# Nanobody variants against a Chloroflexota virulence factor domain-containing protein

Target, a virulence factor domain-containing protein from Chloroflexota: MTVGIEPEVNQETMARYQILYWEHIPIGVKATDVNGTVRENLPARFQEAVERASMRAGQTSAAAYTSMFKWGPEHEREGSAREVASAVVRELDETWNEEEALALYERGELDF

Starting nanobody binder, numbered sequentially rather than by an antibody scheme: EVKLVESGGGLVQPGGSLRLSCAASGFTSDIYVMGWYRQTPGKQRDLVADILAGVATGYGDSVKGRFTISRDNTKNTVYLQMNSLKPEDTAVYYCARVEVTLDGIYDYWGQGTQVTVSS

Predicted structure:
Amino acid sequence: MTVGIEPEVNQETMARYQILYWEHIPIGVKATDVNGTVRENLPARFQEAVERASMRAGQTSAAAYTSMFKWGPEHEREGSAREVASAVVRELDETWNEEEALALYERGELDF
Amino acid sequence: EVKLVESGGGLVQPGGSLRLSCAASGFTSDIYVMGWYRQTPGKQRDLVADILAGVATGYGDSVKGRFTISRDNTKNTVYLQMNSLKPEDTAVYYCARVEVTLDGIYDYWGQGTQVTVSS
């Protein structure tokens, strides 16, 4: 009897994913594999960063603000959609630096 | 189920004041914009005011300096304080909310509340 029921770990599943940004700030990940699409938000500190950045830029109309949400480029990665989305969120949470991301964005070089 | 409920409309004399409220319930996104629009018969809905992250982001030219948008501490209710009301402010006032989610960007509207400014 197995202690738990786990999917087989060694299946070579590929997922495509994109990161949703507001200007330089990631807010969530969408990943898709053969079984469907998984969506995962970044932790609340990223949404708080969007609020701070919008205030530093001064008042922006509601239309201008919403137009800044854009999907980044599509990437491909080994793993199920769930595994890939969670891994990308964790990696962003661990490594993302706002000052660095803003500099890349202002140069037109933001692509994570 | 998601819902926007306006209140506070009514009949008022020119120069008077009203305070509109919009209560939002059932929404789960932390990323959204709320605002007030108004519509007179035969015309398009016009922006009155919107608010982002507790900060007013825009006012219609004809209401600037007379109207103030604000949000309560719970972030569930948005207010429109309307002072120095004029007959031209007579309209149906709608609360609107734009939600940003990983499934898309969605617009929601209340049913509207009538404001009538008349002698």

All structures and outcomes here were computed predictions, not measurements.

## 1. Leu102Tyr

In this model, Leu102Tyr appeared to leave the binder far worse at binding the target. In the starting design, which was the first reference, CDR3 residue Leu102 lay against target Leu20, Gly28, Arg39, Glu40 and Asn41 and made a backbone hydrogen bond to Arg39. With tyrosine, no reliable binding pose emerged. The larger, polar-tipped ring probably did not fit a site that suited leucine.

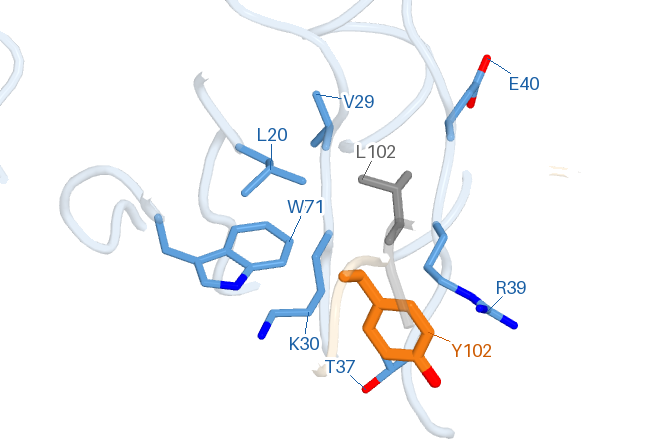
Leu102Tyr, with the old side chain gray, the new one orange and target residues, including Leu20, Arg39 and Trp71, blue. Only one of the repeated predictions is pictured each time, with dashes for its possible hydrogen bonds; only those that persist from model to model count as bonds in the text.

## 2. Thr101Glu

Predicted binding affinity following Thr101Glu turned out far lower. Thr101 in CDR3 only grazed target Leu20, yet the variant could not be placed with confidence. That small contact did not explain the loss, though the added charge or the removal of a β-branched residue may have disturbed the loop carrying binder Leu102.

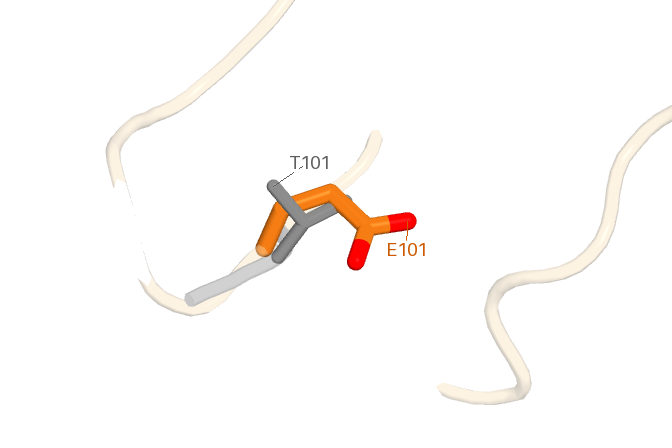
Thr101Glu, with the variant laid onto the reference pose and no target residue close enough to draw.

## 3. Asp30Leu and Ile31Trp

For the variant with Asp30Leu and Ile31Trp, the computed strength of binding grew, and it became the reference. In CDR1, Leu30 kept the aspartate's contact with target Gln47 and added a backbone hydrogen bond to it. Trp31 met target Ile27, Gln47 and Phe69 as isoleucine had, but exchanged Tyr65 for Asn41. A broad aromatic ring plausibly suited this partly hydrophobic patch, although the paired change could not assign the gain to either swap.

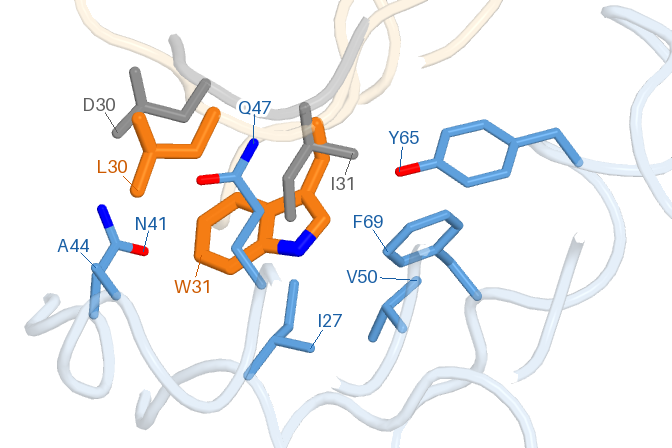
Asp30Leu and Ile31Trp near target Ile27, Asn41, Gln47, Tyr65 and Phe69.

## 4. Leu30Gln

Leu30Gln appeared to leave the modelled binder no better or worse at binding, so the reference kept leucine. Glutamine preserved both the packing and the backbone hydrogen bond with target Gln47, suggesting that this position did not need a hydrophobic side chain. Elsewhere, binder Trp31 reached target Val50, while binder Leu102 lost target Asn41.

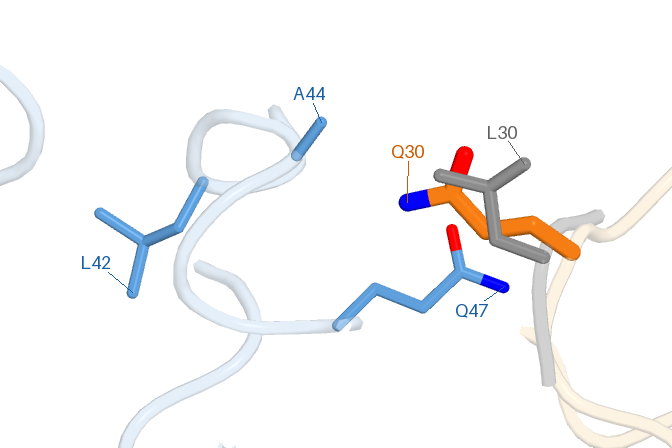
Leu30Gln beside target Leu42, Ala44 and Gln47.

## 5. Asp50Ser

Predicted affinity following Asp50Ser turned out higher, and the swap was carried forward. Asp50 in CDR2 had hydrogen-bonded to the backbone of target Ala62 in the starting design, but hardly reached that residue in the reference. Serine made no consistent target contact, while binder Val98 and Ile105 gained packing against target Ala62 and Thr66, respectively. Removing a poorly paired charge may have let CDR3 settle against this helix.

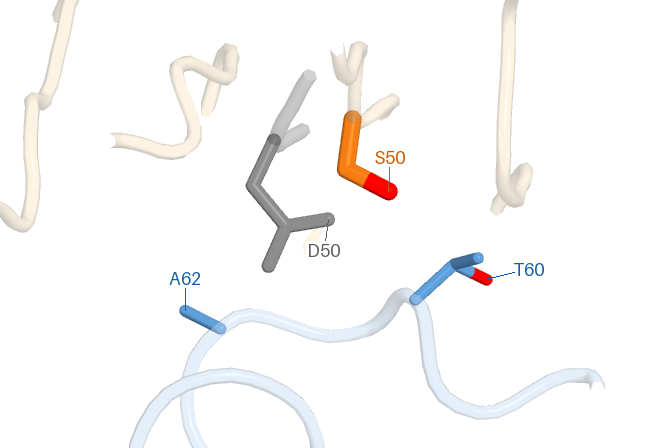
Asp50Ser with target Thr60 and Ala62.

## 6. Trp31Pro and Leu102Pro

For the variant with Trp31Pro and Leu102Pro, the predicted strength of binding shrank sharply. Trp31 had covered target Ile27, Asn41, Gln47 and Phe69, and Leu102 had rested on the target's strands, now including Trp71. The double variant had no dependable pose. Proline offers less surface, restricts the backbone and lacks an amide hydrogen, so either swap could have done the damage.

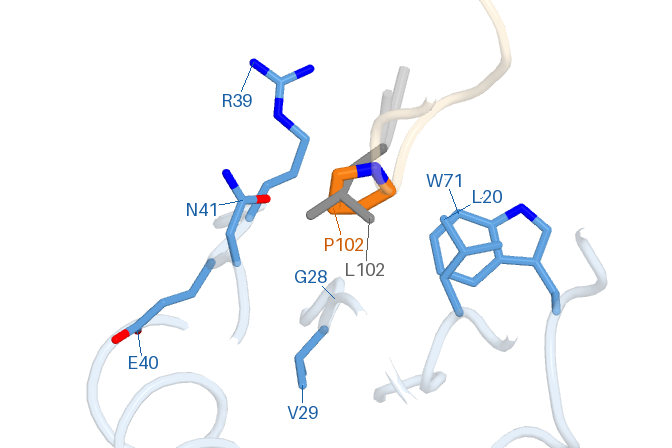
Leu102Pro among target Leu20, Gly28, Arg39, Glu40, Asn41 and Trp71.

## 7. Trp31Val

In the model, Trp31Val left binding about where it was, and the reference kept tryptophan. Valine held on to target Gln47 and Phe69 but not Ile27 or Asn41. Binder Ala53 gained contact with target Met55 and binder Arg71 formed a salt bridge with target Glu51, while the recent contacts of binder Val98 and Ile105 disappeared. These shifts may have balanced out, and a large ring did not seem essential here.

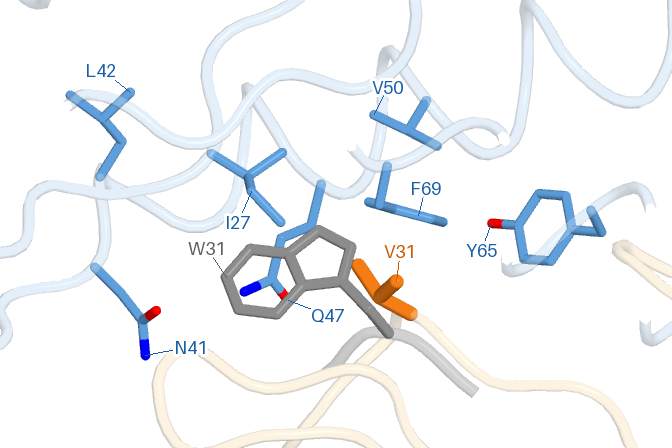
Trp31Val facing target Ile27, Asn41, Gln47 and Phe69.

## 8. Tyr32Ile

Computed affinity after Tyr32Ile came out lower. Tyr32 in CDR1 only brushed target Tyr65, and isoleucine found no lasting contact. Binder Val100 also lost its packing against target Thr66. The tyrosine may therefore have mattered mainly by supporting the neighbouring CDR3 loop.

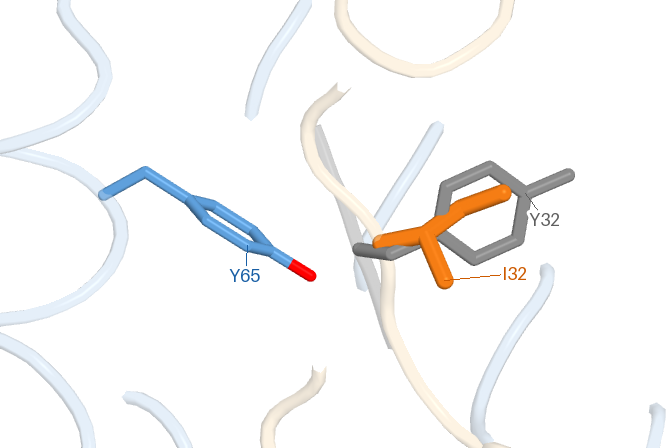
Tyr32Ile near target Tyr65.

## 9. Val55Gly and Val100Pro

With Val55Gly and Val100Pro, the modelled strength of binding shrank. Val55 in CDR2 had leaned on target Met55, whereas glycine merely skimmed Glu51. In CDR3, Pro100 kept target Phe69 but traded Thr66 for Tyr65. CDR2 gained hydrogen bonds to target Thr60 and Glu51, but CDR1 lost some packing against target Gln47 and Phe69. Lost hydrophobic contact or altered loop flexibility could have been responsible, with neither swap tested alone.

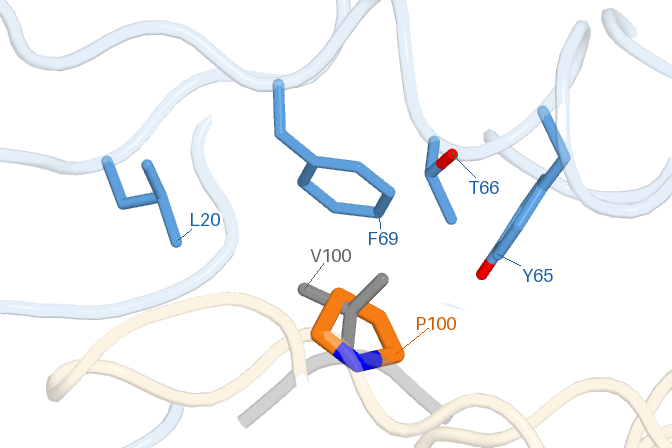
Val100Pro with target Leu20, Tyr65, Thr66 and Phe69.

## 10. Gly54Leu

In this model, Gly54Leu appeared to leave the binder better at binding the target, making this variant the reference. Gly54 in CDR2 had no stable contact. Leucine lay along target Gln47, Glu48 and Glu51 and made a backbone hydrogen bond to Glu51. These polar helix residues have aliphatic stems, which probably gave leucine a useful surface to cover.

The surroundings shifted too. Binder framework residue Leu47 met target Ser61, binder Ser50 hydrogen-bonded to the backbone of target Thr60, and binder Leu52 reached target Glu51. Binder Leu30, Ala53 and Val55 each gave up a packing contact.

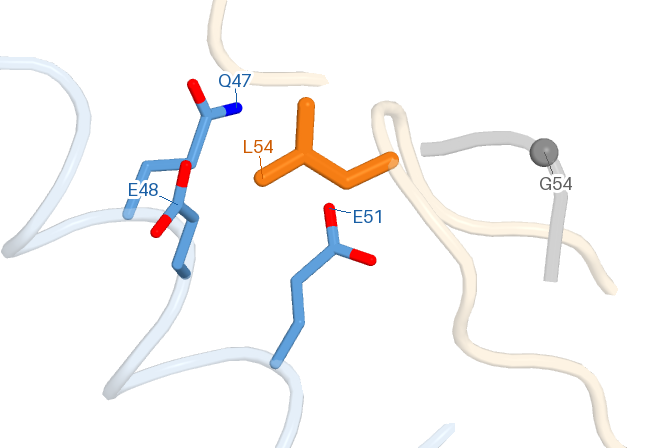
Gly54Leu beside target Gln47, Glu48 and Glu51, with the old binder laid onto the new pose.

## 11. Leu52Ile and Leu54Tyr

Predicted affinity following Leu52Ile and Leu54Tyr turned out lower. Leu52 had spanned target Glu51, Thr60 and Tyr65, but isoleucine retained only Tyr65, and Tyr54 kept none of leucine's helix contacts. Binder Ala53 and Val55 also lost their backbone hydrogen bonds to target Glu51. Despite some packing regained elsewhere, one or both new shapes seemed to keep CDR2 from seating as before.

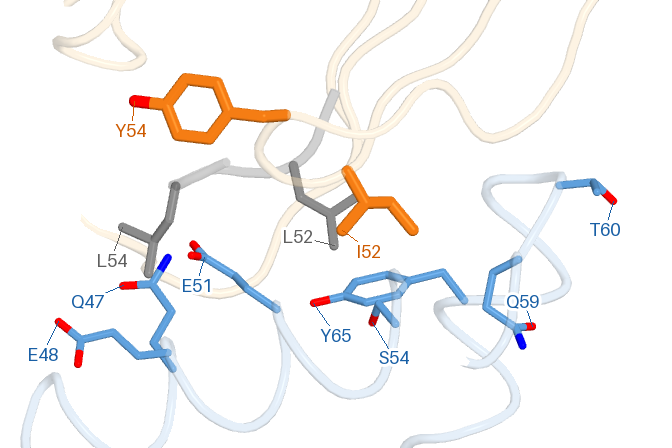
Leu52Ile and Leu54Tyr near target Gln47, Glu48, Glu51, Thr60 and Tyr65.

## 12. Leu52Asn and Val100Thr

For the variant with Leu52Asn and Val100Thr, the expected strength of binding fell steeply. Leu52 had packed against target Glu51, Thr60 and Tyr65, and Val100 against target Phe69, but the variant gave no trustworthy pose. Both swaps put polar groups where hydrocarbon had met an aromatic residue, a likely cost that could not be divided between them.

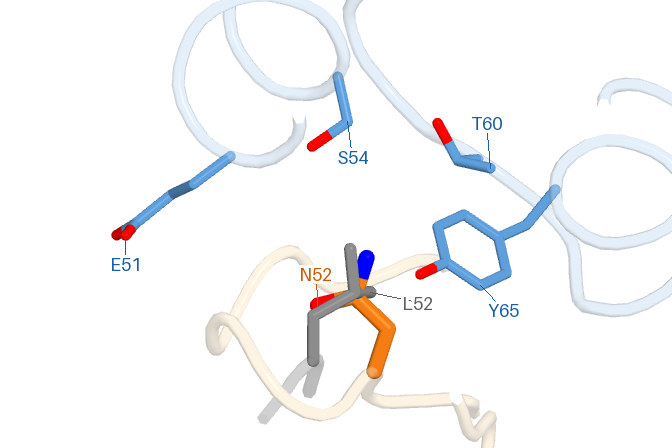
Leu52Asn with target Glu51, Ser54, Thr60 and Tyr65.

## 13. Leu30Asp

Leu30Asp appeared to leave the modelled binder better at binding, so the starting residue returned to the reference. Leucine and aspartate both made a backbone hydrogen bond to target Gln47, and the contacts did not explain the gain. Since leucine no longer packed against Gln47, a readily hydrated side chain may have suited the position better.

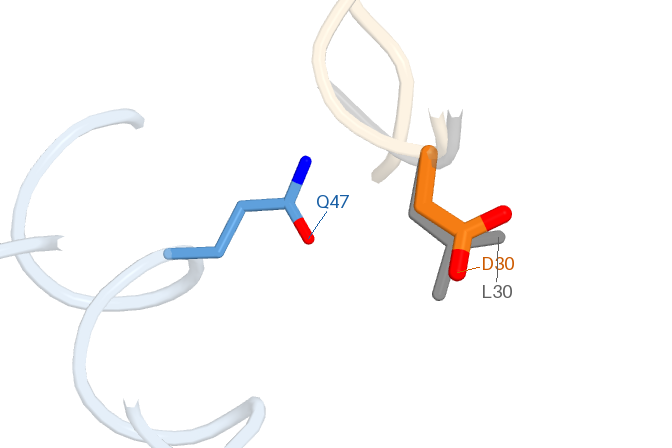
Leu30Asp next to target Gln47.

## 14. Asp30Leu and Gly58His

Computed affinity following Asp30Leu and Gly58His turned out far lower. Position 30 kept its backbone hydrogen bond to target Gln47. In CDR2, Gly58 had scarcely reached target Thr60, whereas histidine hydrogen-bonded to it and packed against it and Ser61. Binder Leu102 gained a backbone hydrogen bond to target Arg39, and binder Ala56 lost packing with target Glu51.

Asp30Leu undid the preceding gain, but the size of the drop suggested that histidine also carried a cost, one its new contacts did not reveal.

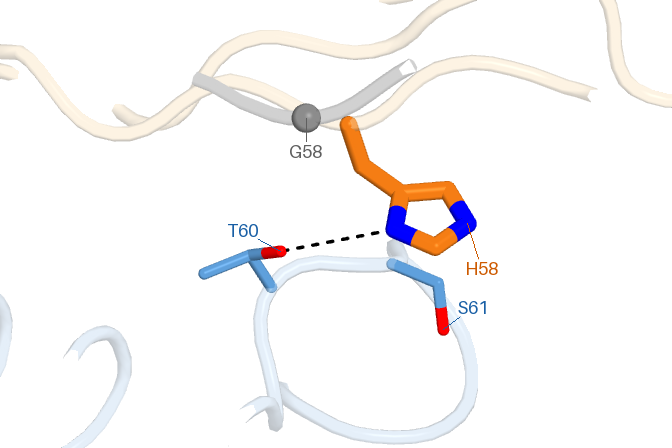
Gly58His beside target Thr60 and Ser61.

## 15. Ile105Arg

For the Ile105Arg variant, the predicted strength of binding shrank. Ile105 in CDR3 had rested against target Thr66, and arginine kept that contact while adding a hydrogen bond. The bond may not have repaid the cost of restraining a long, charged side chain and partly removing it from water.

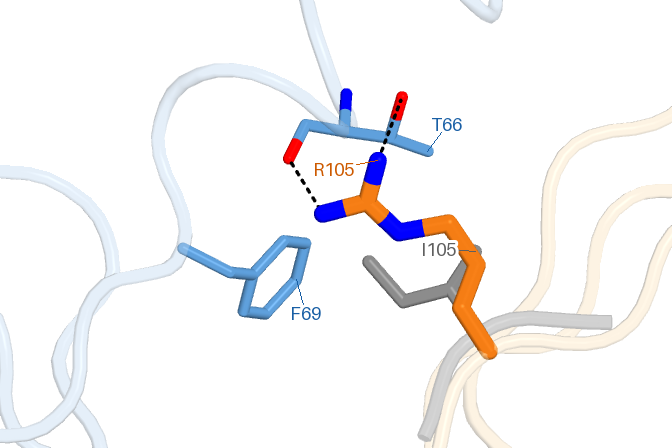
Ile105Arg with target Thr66 and Phe69.

## 16. Ile105Leu

In this model, Ile105Leu seemed to make the binder neither better nor worse at binding, and isoleucine stayed. Both side chains packed against target Thr66. Together with the arginine result, this suggested that a moderate hydrophobic side chain mattered more here than its exact branching.

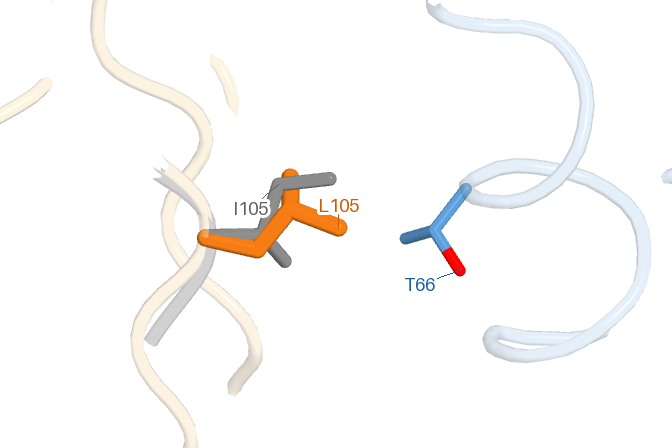
Ile105Leu next to target Thr66.

## 17. Asp103Asn

Predicted affinity following Asp103Asn was essentially unchanged, and the reference kept aspartate. The salt bridge from this CDR3 residue to target Arg39 became a hydrogen bond, with packing preserved. Binder Leu102 also gained a backbone hydrogen bond to the same arginine. Neutral polar contacts apparently could stand in for the charge pair.

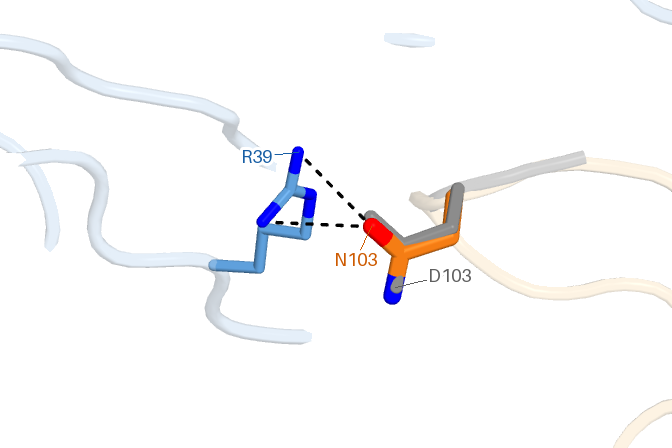
Asp103Asn beside target Arg39.

## 18. Thr57Gly

For the Thr57Gly variant, the computed strength of binding declined. Thr57 in CDR2 lightly touched target Met55 and Thr60, and glycine grazed only Met55. Binder Leu52 lost target Thr60, and binder Ala56 lost both its packing and its backbone hydrogen bond with target Glu51. Some packing appeared elsewhere, but glycine may have loosened the loop that presented these residues.

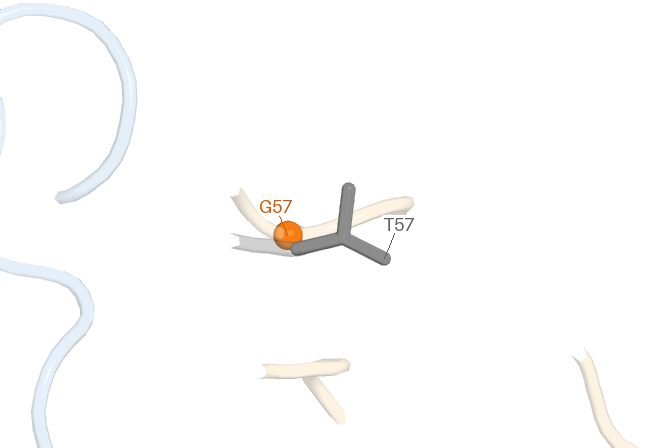
Thr57Gly, with no target residue close enough to draw.

## The best design and what the target favored

The best design was variant 13, which differed from the start by Ile31Trp, Asp50Ser and Gly54Leu. It was predicted to bind far better than the starting nanobody, and its interface was modelled with confidence.

Final binder: EVKLVESGGGLVQPGGSLRLSCAASGFTSDWYVMGWYRQTPGKQRDLVASILALVATGYGDSVKGRFTISRDNTKNTVYLQMNSLKPEDTAVYYCARVEVTLDGIYDYWGQGTQVTVSS

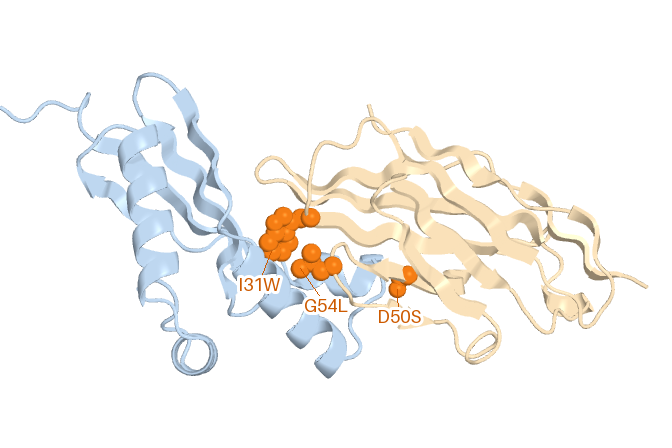
The whole final complex, with the target pale blue, the binder pale orange and the side chains that differ from the start as orange spheres.

The predictions favored hydrophobic contacts from all three binder loops. In CDR3, Leu102 covered the target's strands around Leu20, Arg39 and Trp71, while Val98 and Val100 met target Ala62 and Phe69. Position 105 accepted isoleucine or leucine against target Thr66, and position 103 accepted aspartate or asparagine opposite target Arg39. In CDR1, tryptophan or valine served at 31 near target Phe69, Val33 lay against target Ala62 and Tyr65, and aspartate was preferred to leucine at 30 in the final setting.

In CDR2, the predictions favored leucines at 52 and 54, serine over aspartate at 50, and a loop shape that let binder residues 53 to 56 make backbone hydrogen bonds to target Glu51.

They disfavored tyrosine at 102 and arginine at 105, along with the paired swaps that brought in prolines, polar residues at 52 and 100, isoleucine at 52 with tyrosine at 54, or histidine at 58 with leucine at 30. They also favored keeping binder Tyr32, Thr57 and Thr101, which hardly touched the target but may have held the loops in shape.